# Tuning a nanobody against a DUF1493 protein

The target is a DUF1493 domain-containing protein from Burkholderiaceae, and the sequence shown may be one domain of it. The binding site combines a partly acidic helical surface with a neighboring loop that offers hydrophobic side chains and accessible backbone. All structures and binding effects described here are computed, and none has been measured.

Target sequence: MSQFTWNEFEDFVRREAGVSPKKILTKGHAVEGDLDITGDDAIEFMESFFDKFPVQVGDFEFNRYFSGEGFSLIEVARMVFSRKHQAKYDKVPLTLGMLYQAILDGEWNNQRLESLPR

Starting nanobody (VHH): QVQLQESGGGLVQAGGSLRLSCAASGRGVTILNMGWFRKAPGKEREFVAAIELILGTTYYADSVKGRFAFSRDNAKNTVYLQMNSLKPEDTAVYYCVAITRAKYGPLTESDIDYWGQGTQVTVSS

A model of the two together, with the target as the first chain:
């Protein structure tokens, strides 16, 4: 089985997110927060990730890492007044380092990946 | 290669319940969909239920909707099919299936990459 290098993974990210060849990508970059991959783009990104790299889905949860859609003014107001909305937005940042480690592991494990240094 | 191991079949009275389990093992590919098909005597194999693993979305054949429910364990290496309100026409060999591509909606046999060995469910009247 061939190993996937950071450079091969980085090329995948640049292709899928449309990132400039000049932008430096680091393991600390968050997929949603730093690369602006959200909504349907996030679904497509994760589909392409799991299709390209043999990583068992394991305990991966899309809504744990992605909000799904952009925030509206109404949703922002609800966050101020609702514990349900606060819990919805207490998602875990998904970083490029976590994705690359999942490739090395061959399996998604929330606890292991979320324990990585940031 | 992926191996699928079903369990939980058996004999049950009409109106009763059973829970089928399917454990997936293997390496080198990612499973993105799991599901169930069934084969009754004298009938063609038919789709029963599926789950898409990235979003967790489930799909059911009309004949089982509201009676059968899909679930996963915490490690998500095993999926379950809870079958309630069983009828004699649910009698069949149930096959766990897996796909290494994302597929949304009901599955067809041509979608399937891997088949389990099957487990017998018999519903007596």
């Amino acid at each position: 089985m061939s190993q996937f290098t950071w450079n091969e993974f980085e090329d995948f990210v640049r292709r899928e997110a449309g990132v400039s060849p000049k932008k430096i990508l680091t393991k600390g970059h968050a997929v949603e927060g730093d690369l602006d991959i959200t909504g349907d783009d996030a679904i497509e990104f994760m589909e392409s990730f799991f299709d390209k790299f043999p990583v068992q889905v394991g305990d991966f949860e899309f809504n744990r890492y992605f909000s799904g859609e952009g925030f509206s003014l109404i949703e922002v107001a609800r966050m101020v007044f609702s514990r349900k909305h606060q819990a919805k937005y207490d998602k875990v940042p998904l970083t490029l380092g976590m994705l690359y480690q999942a490739i090395l592991d061959g399996e998604w494990n929330n606890q292991r990946l979320e324990s990585l240094p940031r | 290669q992926v191996q699928l191991q079903e369990s939980g079949g058996g004999l049950v009275q009409a109106g009763g319940s059973l829970r089928l389990s399917c454990a997936a093992s293997g390496r080198g590919v990612t499973i993105l969909n799991m599901g169930w098909f069934r084969k009754a005597p004298g009938k063609e194999r038919e789709f029963v239920a599926a789950i898409e693993l990235i979003l967790g979305t489930t799909y059911y054949a009309d004949s089982v909707k509201g009676r059968f429910a899909f679930s996963r364990d915490n490690a998500k290496n095993t999926v379950y099919l809870q079958m309630n309100s069983l009828k004699p026409e649910d009698t069949a060999v149930y096959y766990c299936v897996a796909i290494t591509r994302a597929k949304y909606g009901p599955l067809t046999e041509s979608d399937i990459d891997y088949w389990g060995q099957g487990t017998q469910v018999t519903v007596s009247s």

Residues are numbered sequentially along each chain, without an antibody numbering scheme.

At the start, the binder's CDR1 lies against the target loop, where its Val29 makes a backbone hydrogen bond to target Gln56. CDR2 supplies hydrophobic packing, and CDR3 meets target Glu47. Each round makes a pair of edits to the current lead, the best design so far, and is judged against it.

## CDR3 and the acidic helix

Round 1 makes R101K and Y104H. Binder Arg101 has no steady target contact, while Tyr104 packs against target Glu47 and hydrogen-bonds to it. Predicted binding is improved, and both edits enter the current lead. Lys101 forms a salt bridge with target Asp51, His104 keeps the hydrogen bond to Glu47, and binder Ile54 gains packing on target Phe60. The new charge pair is a plausible cause, though the edits are not tested separately.

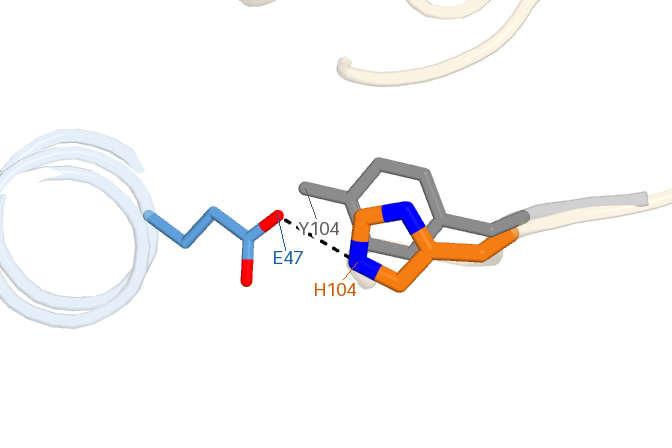
Y104H beside target Glu47, with the old binder laid onto the new pose, the old side chain in gray, the new one in orange and target residues in blue. The close-ups each come from a single predicted structure, whose polar contacts are dashed; the text counts only contacts that most of the models share.

## CDR1 and CDR2 at the target loop

Round 2 combines T30Y and I54L. Binder Thr30 hydrogen-bonds to the backbone of target Phe50, Phe53 and Val55 and packs on Phe50 and Val55, while Ile54 rests on target Glu47, Phe50 and Phe60. The modelled interaction gets much weaker. Leu54 keeps its partners and adds target Val57, but Tyr30 only packs on target Pro54, Val55 and Gln56. Its hydroxyl, at the far end of a ring, probably cannot reach the backbone groups that threonine serves.

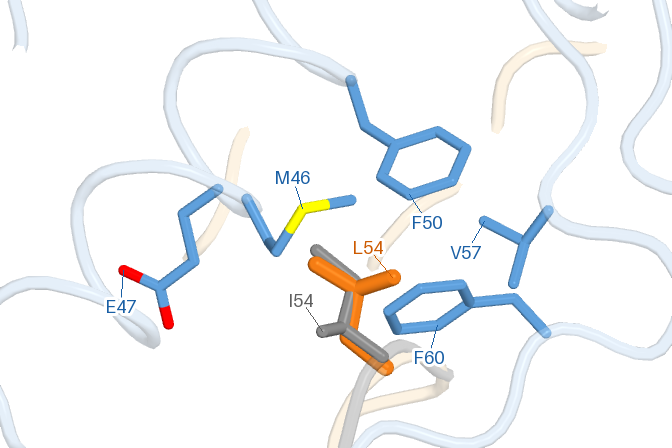
I54L among target Met46, Glu47, Phe50, Val57 and Phe60.

In round 3 the edits are G28A and T57S. Binder Gly28 grazes target Pro54, and binder Thr57 has no lasting contact. The variant is inferior by the score. Ala28 still grazes Pro54 and Ser57 stays unengaged, so the contacts do not explain the loss.

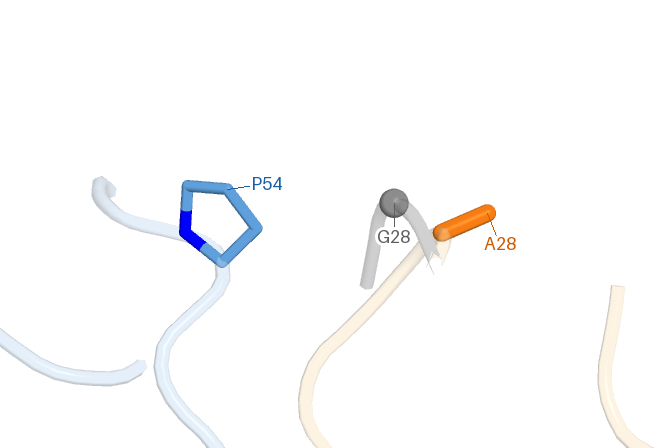
G28A next to target Pro54.

## The CDR3 charges

Round 4 brings K101R and H104R, replacing the binder's salt bridge partner for target Asp51 and its hydrogen-bond partner for target Glu47. Predicted binding is reduced. Arg104 gains a salt bridge with Glu47, but Arg101 only brushes Asp51. Lysine and arginine carry the same charge yet differ in reach and shape, and lysine appears to fit better at 101.

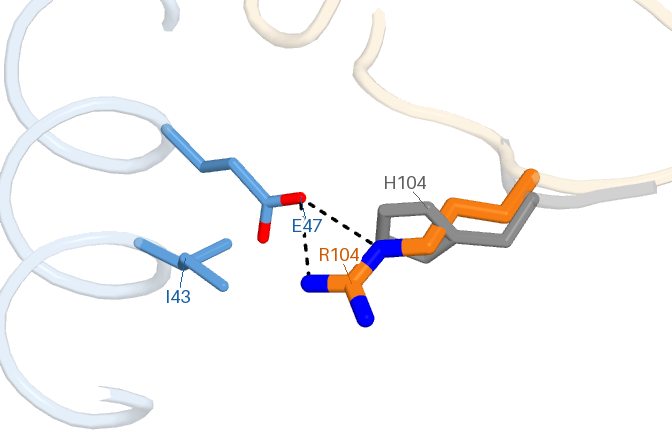
H104R near target Ile43 and Glu47.

## Around target Phe50 and the hydrophobic patch

Round 5 pairs L32V with D113N. Binder Leu32 packs on target Phe50, and Asp113 in CDR3 has no steady contact. The calculation favors the pair, and it joins the current lead. Val32 only lightly touches target Phe50 and Val57, and Asn113 remains unengaged. No added packing accounts for the gain. A smaller residue may let its neighbors settle, or losing a negative charge may suit this acidic target.

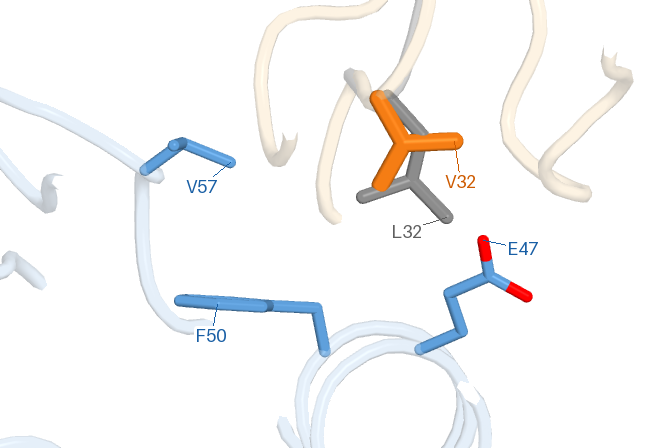
L32V near target Glu47, Phe50 and Val57.

Round 6 introduces T30Q and L53F. Binder Thr30 holds the target backbone at Phe50, Phe53 and Val55, and Leu53 packs on target Val57. These edits are predicted to destabilize the complex greatly. Gln30 keeps the bonds to Phe50 and Val55 but loses the one to Phe53, while the binder's new phenylalanine still meets Val57. Glutamine may be too long to copy threonine's geometry, although the added bulk at 53 could also be responsible.

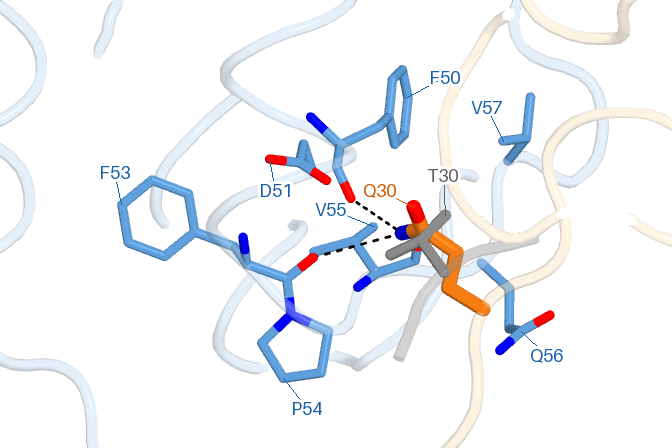
T30Q beside target Phe50, Asp51 and the stretch from Phe53 to Val57.

L55F and A102R make up round 7. Binder Leu55 sits against target Ile43 and Phe62, and Ala102 against target Glu47. The variant is far inferior by the score. It yields no reliable pose, so its contacts cannot be read. Both edits enlarge a side chain that already touches the target, which makes crowding a reasonable guess.

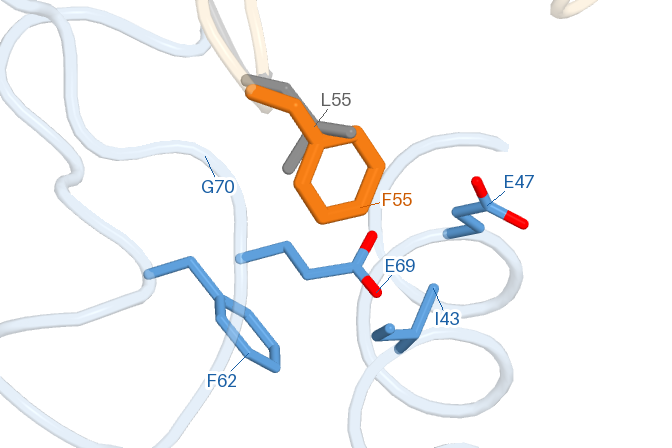
L55F with target Ile43, Glu47, Phe62, Glu69 and Gly70.

Round 8 applies V32L and E52N. Binder Val32 skims target Phe50 and Val57, while Glu52 has no consistent partner. The modelled interaction gets weaker. Leu32 packs on Phe50 again, and Asn52 just reaches target Glu47. Together with round 5, this suggests that valine suits position 32 despite making less contact, but a second edit clouds both comparisons.

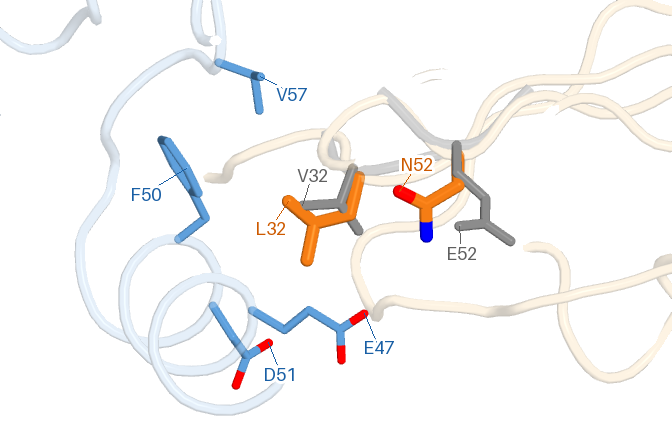
V32L and E52N near target Glu47, Phe50, Asp51 and Val57.

Round 9 tests G28R and L53E, where binder Gly28 lies at the edge of target Pro54 and Leu53 covers target Val57. Predicted binding is sharply reduced, and no dependable pose emerges. A carboxylate is a poor partner for valine, since burying it means shedding water with no compensating bond. Arginine in place of glycine may also disturb CDR1.

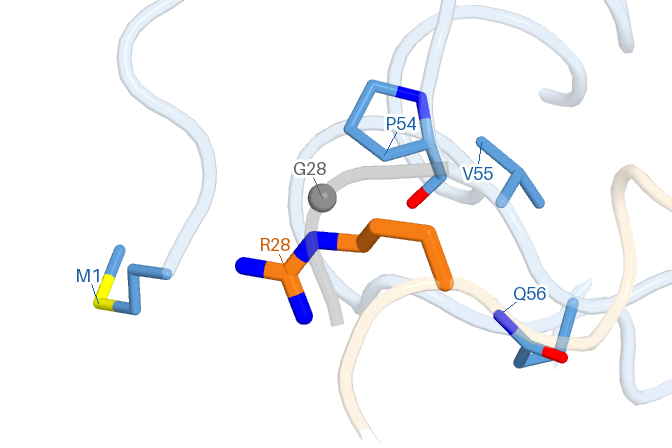
G28R, with the variant laid onto the earlier design's pose, near target Met1, Pro54, Val55 and Gln56.

## CDR2 and CDR3, in and out of contact

Round 10 makes G56S in CDR2 and I99V in CDR3. Neither binder residue touches the target steadily. The pair is predicted to stabilize the complex and is carried into the current lead. Ser56 and Val99 also stay out of contact, so any benefit is presumably indirect, perhaps through the shape of the loops that present binder Leu55 and Lys101.

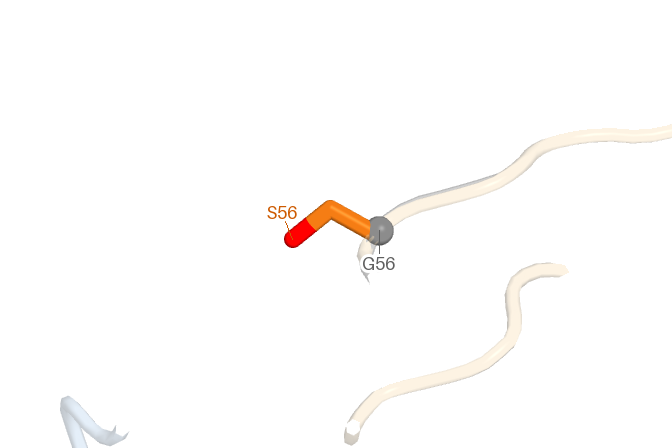
G56S, with no target residue close enough to be drawn.

In round 11, G28V accompanies L55N. Binder Gly28 is in slight contact with target Pro54, and Leu55 packs on target Ile43 and Phe62. The calculation strongly disfavors the variant and cannot place it with confidence. Asparagine is close to leucine in size but polar, so it likely matches those greasy partners poorly. Position 28 may also need glycine's backbone freedom, as alanine, arginine and valine all appear in losing pairs.

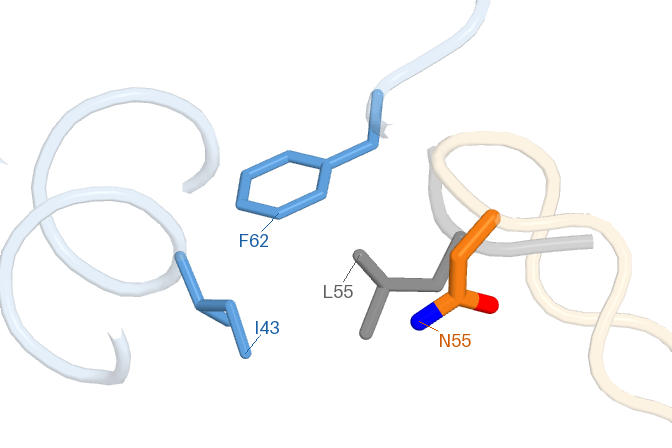
L55N, with the variant laid onto the earlier design's pose, beside target Ile43 and Phe62.

Round 12 combines R27K and T100V. Binder Arg27 has no stable contact, and Thr100 only grazes target Asp51. The modelled interaction becomes far weaker. Lys27 and Val100 behave much like the residues they replace, but binder Lys101 loses both its packing and its salt bridge with Asp51. Valine has threonine's shape without the hydroxyl, so that group may help position the neighboring lysine. An effect of R27K cannot be excluded.

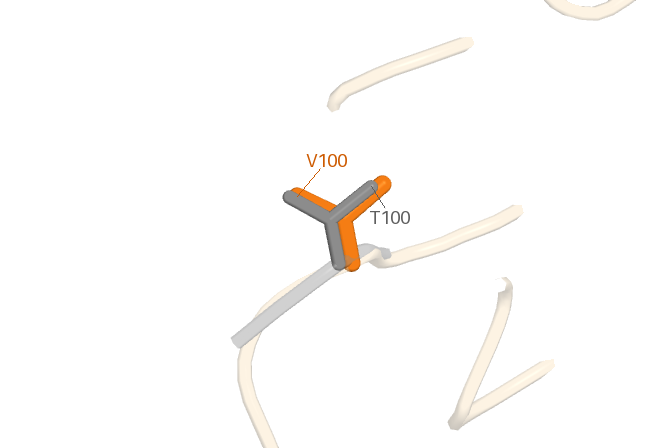
T100V, with no target residue near enough to be shown.

## The CDR1 and CDR2 contact surface

Round 13 brings V32P and L55E. Binder Val32 lightly meets target Phe50 and Val57, and Leu55 lies on target Ile43 and Phe62. Predicted binding is greatly reduced, with no trustworthy pose. Proline may distort CDR1, while glutamate would put a charge against hydrophobic side chains. Aromatic, polar and charged replacements at 55 all coincide with an uncertain pose, suggesting that both leucine's shape and its nonpolar character matter.

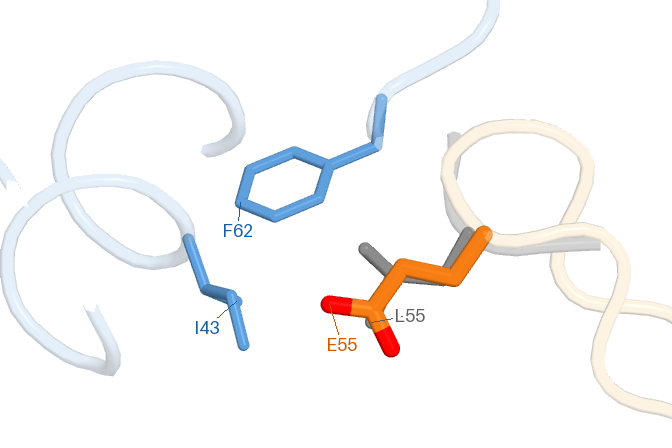
L55E, with the variant laid onto the earlier design's pose, next to target Ile43 and Phe62.

The edits in round 14 are I31V and I54Y. Binder Ile31 brushes target Val57, and Ile54 nestles against target Glu47, Phe50 and Phe60. The result is far inferior by the score, and its placement is uncertain. Trimming a marginal contact seems the milder change, so the likelier cause is a tyrosine ring too large for isoleucine's space.

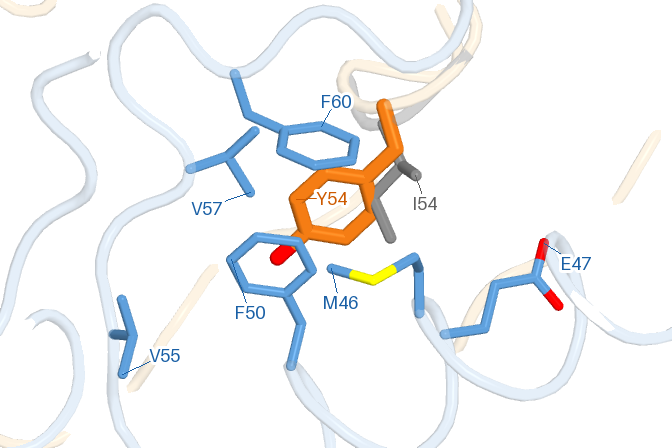
I54Y, with the variant laid onto the earlier design's pose, among target Met46, Glu47, Phe50, Val55, Val57 and Phe60.

Round 15 pairs I54V with K101R. Binder Ile54 spans target Glu47, Phe50 and Phe60, while Lys101 packs on target Asp51 and forms a salt bridge with it. The pair is disfavored by the calculation. Val54 keeps the phenylalanines but loses Glu47, Arg101 finds no steady partner, and binder Glu52 now lies close to the like-charged Glu47. Any of these could contribute, and arginine again fails to reproduce lysine's bridge.

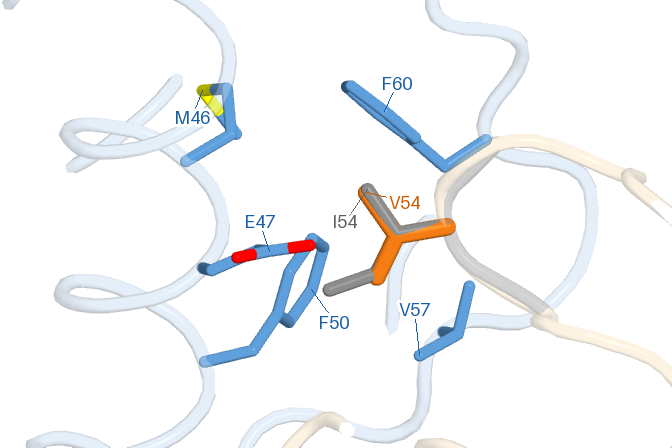
I54V with target Met46, Glu47, Phe50, Val57 and Phe60.

Round 16 makes T30N and I31P. Binder Thr30 bonds to the backbone of target Phe50, Phe53 and Val55, and Ile31 barely reaches target Val57. The edits are predicted to destabilize the complex. Asn30 packs on target Val55 and Gln56 without those hydrogen bonds, while Pro31 still grazes Val57. Elsewhere in the binder, Ile54 gains Val57, Lys101 loses packing on target Asp51, and Glu52 approaches target Glu47. The missing hydrogen bonds are a likely cost, though proline may also reshape the loop.

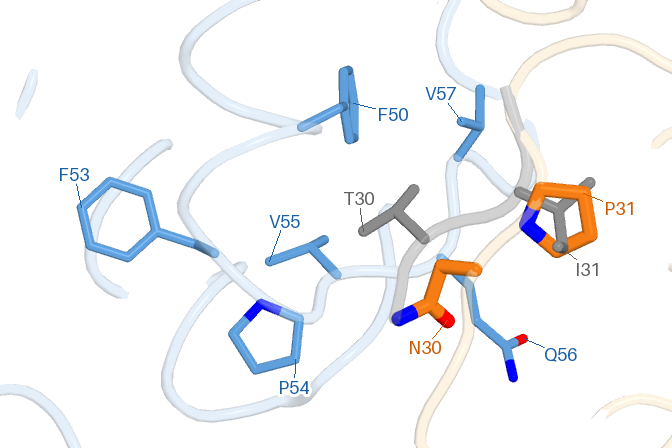
T30N and I31P beside target Phe50 and the stretch from Phe53 to Val57.

## What this target wants

The best design overall is the one from round 10, which carries L32V, G56S, I99V, R101K, Y104H and D113N. It is far superior to the start by the score, and its interface is predicted with confidence.

Final nanobody: QVQLQESGGGLVQAGGSLRLSCAASGRGVTIVNMGWFRKAPGKEREFVAAIELILSTTYYADSVKGRFAFSRDNAKNTVYLQMNSLKPEDTAVYYCVAVTKAKHGPLTESDINYWGQGTQVTVSS

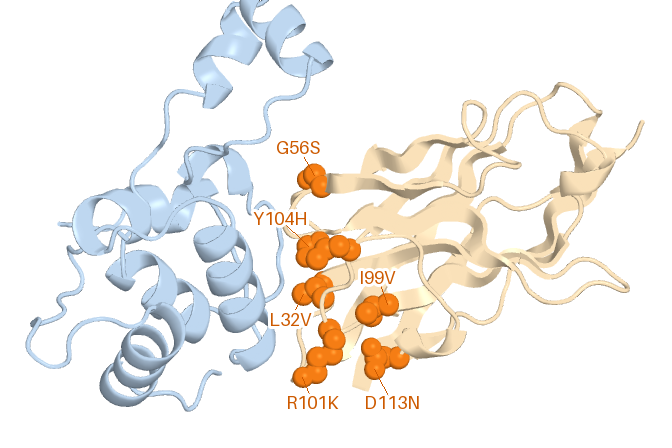
The whole final complex, with the target in pale blue, the binder in pale orange and side chains that differ from the start as orange spheres.

Because every edit comes with a partner, preferences at single positions are inferences. In CDR1, the predictions favor a short hydroxyl side chain, Thr30, bonded to the target backbone at Phe50, Phe53 and Val55. Beside it, binder Val29 keeps its backbone bond to target Gln56, and the small Gly28 and Val32 are preferred.

In CDR2, they favor medium-sized aliphatic residues: Leu53 on target Val57, Ile54 on target Glu47, Phe50 and Phe60, and Leu55 on target Ile43 and Phe62. The binder's framework Asn74 adds packing on target Asp59.

In CDR3, they favor Lys101 paired with target Asp51, with Thr100 kept alongside it, and a small Ala102 and a hydrogen-bonding His104 at target Glu47.

The predictions argue against aromatic, polar or charged replacements in the hydrophobic CDR2 trio, substitutes for binder Gly28 or Thr30, proline at 31 or 32, and arginine in place of Lys101.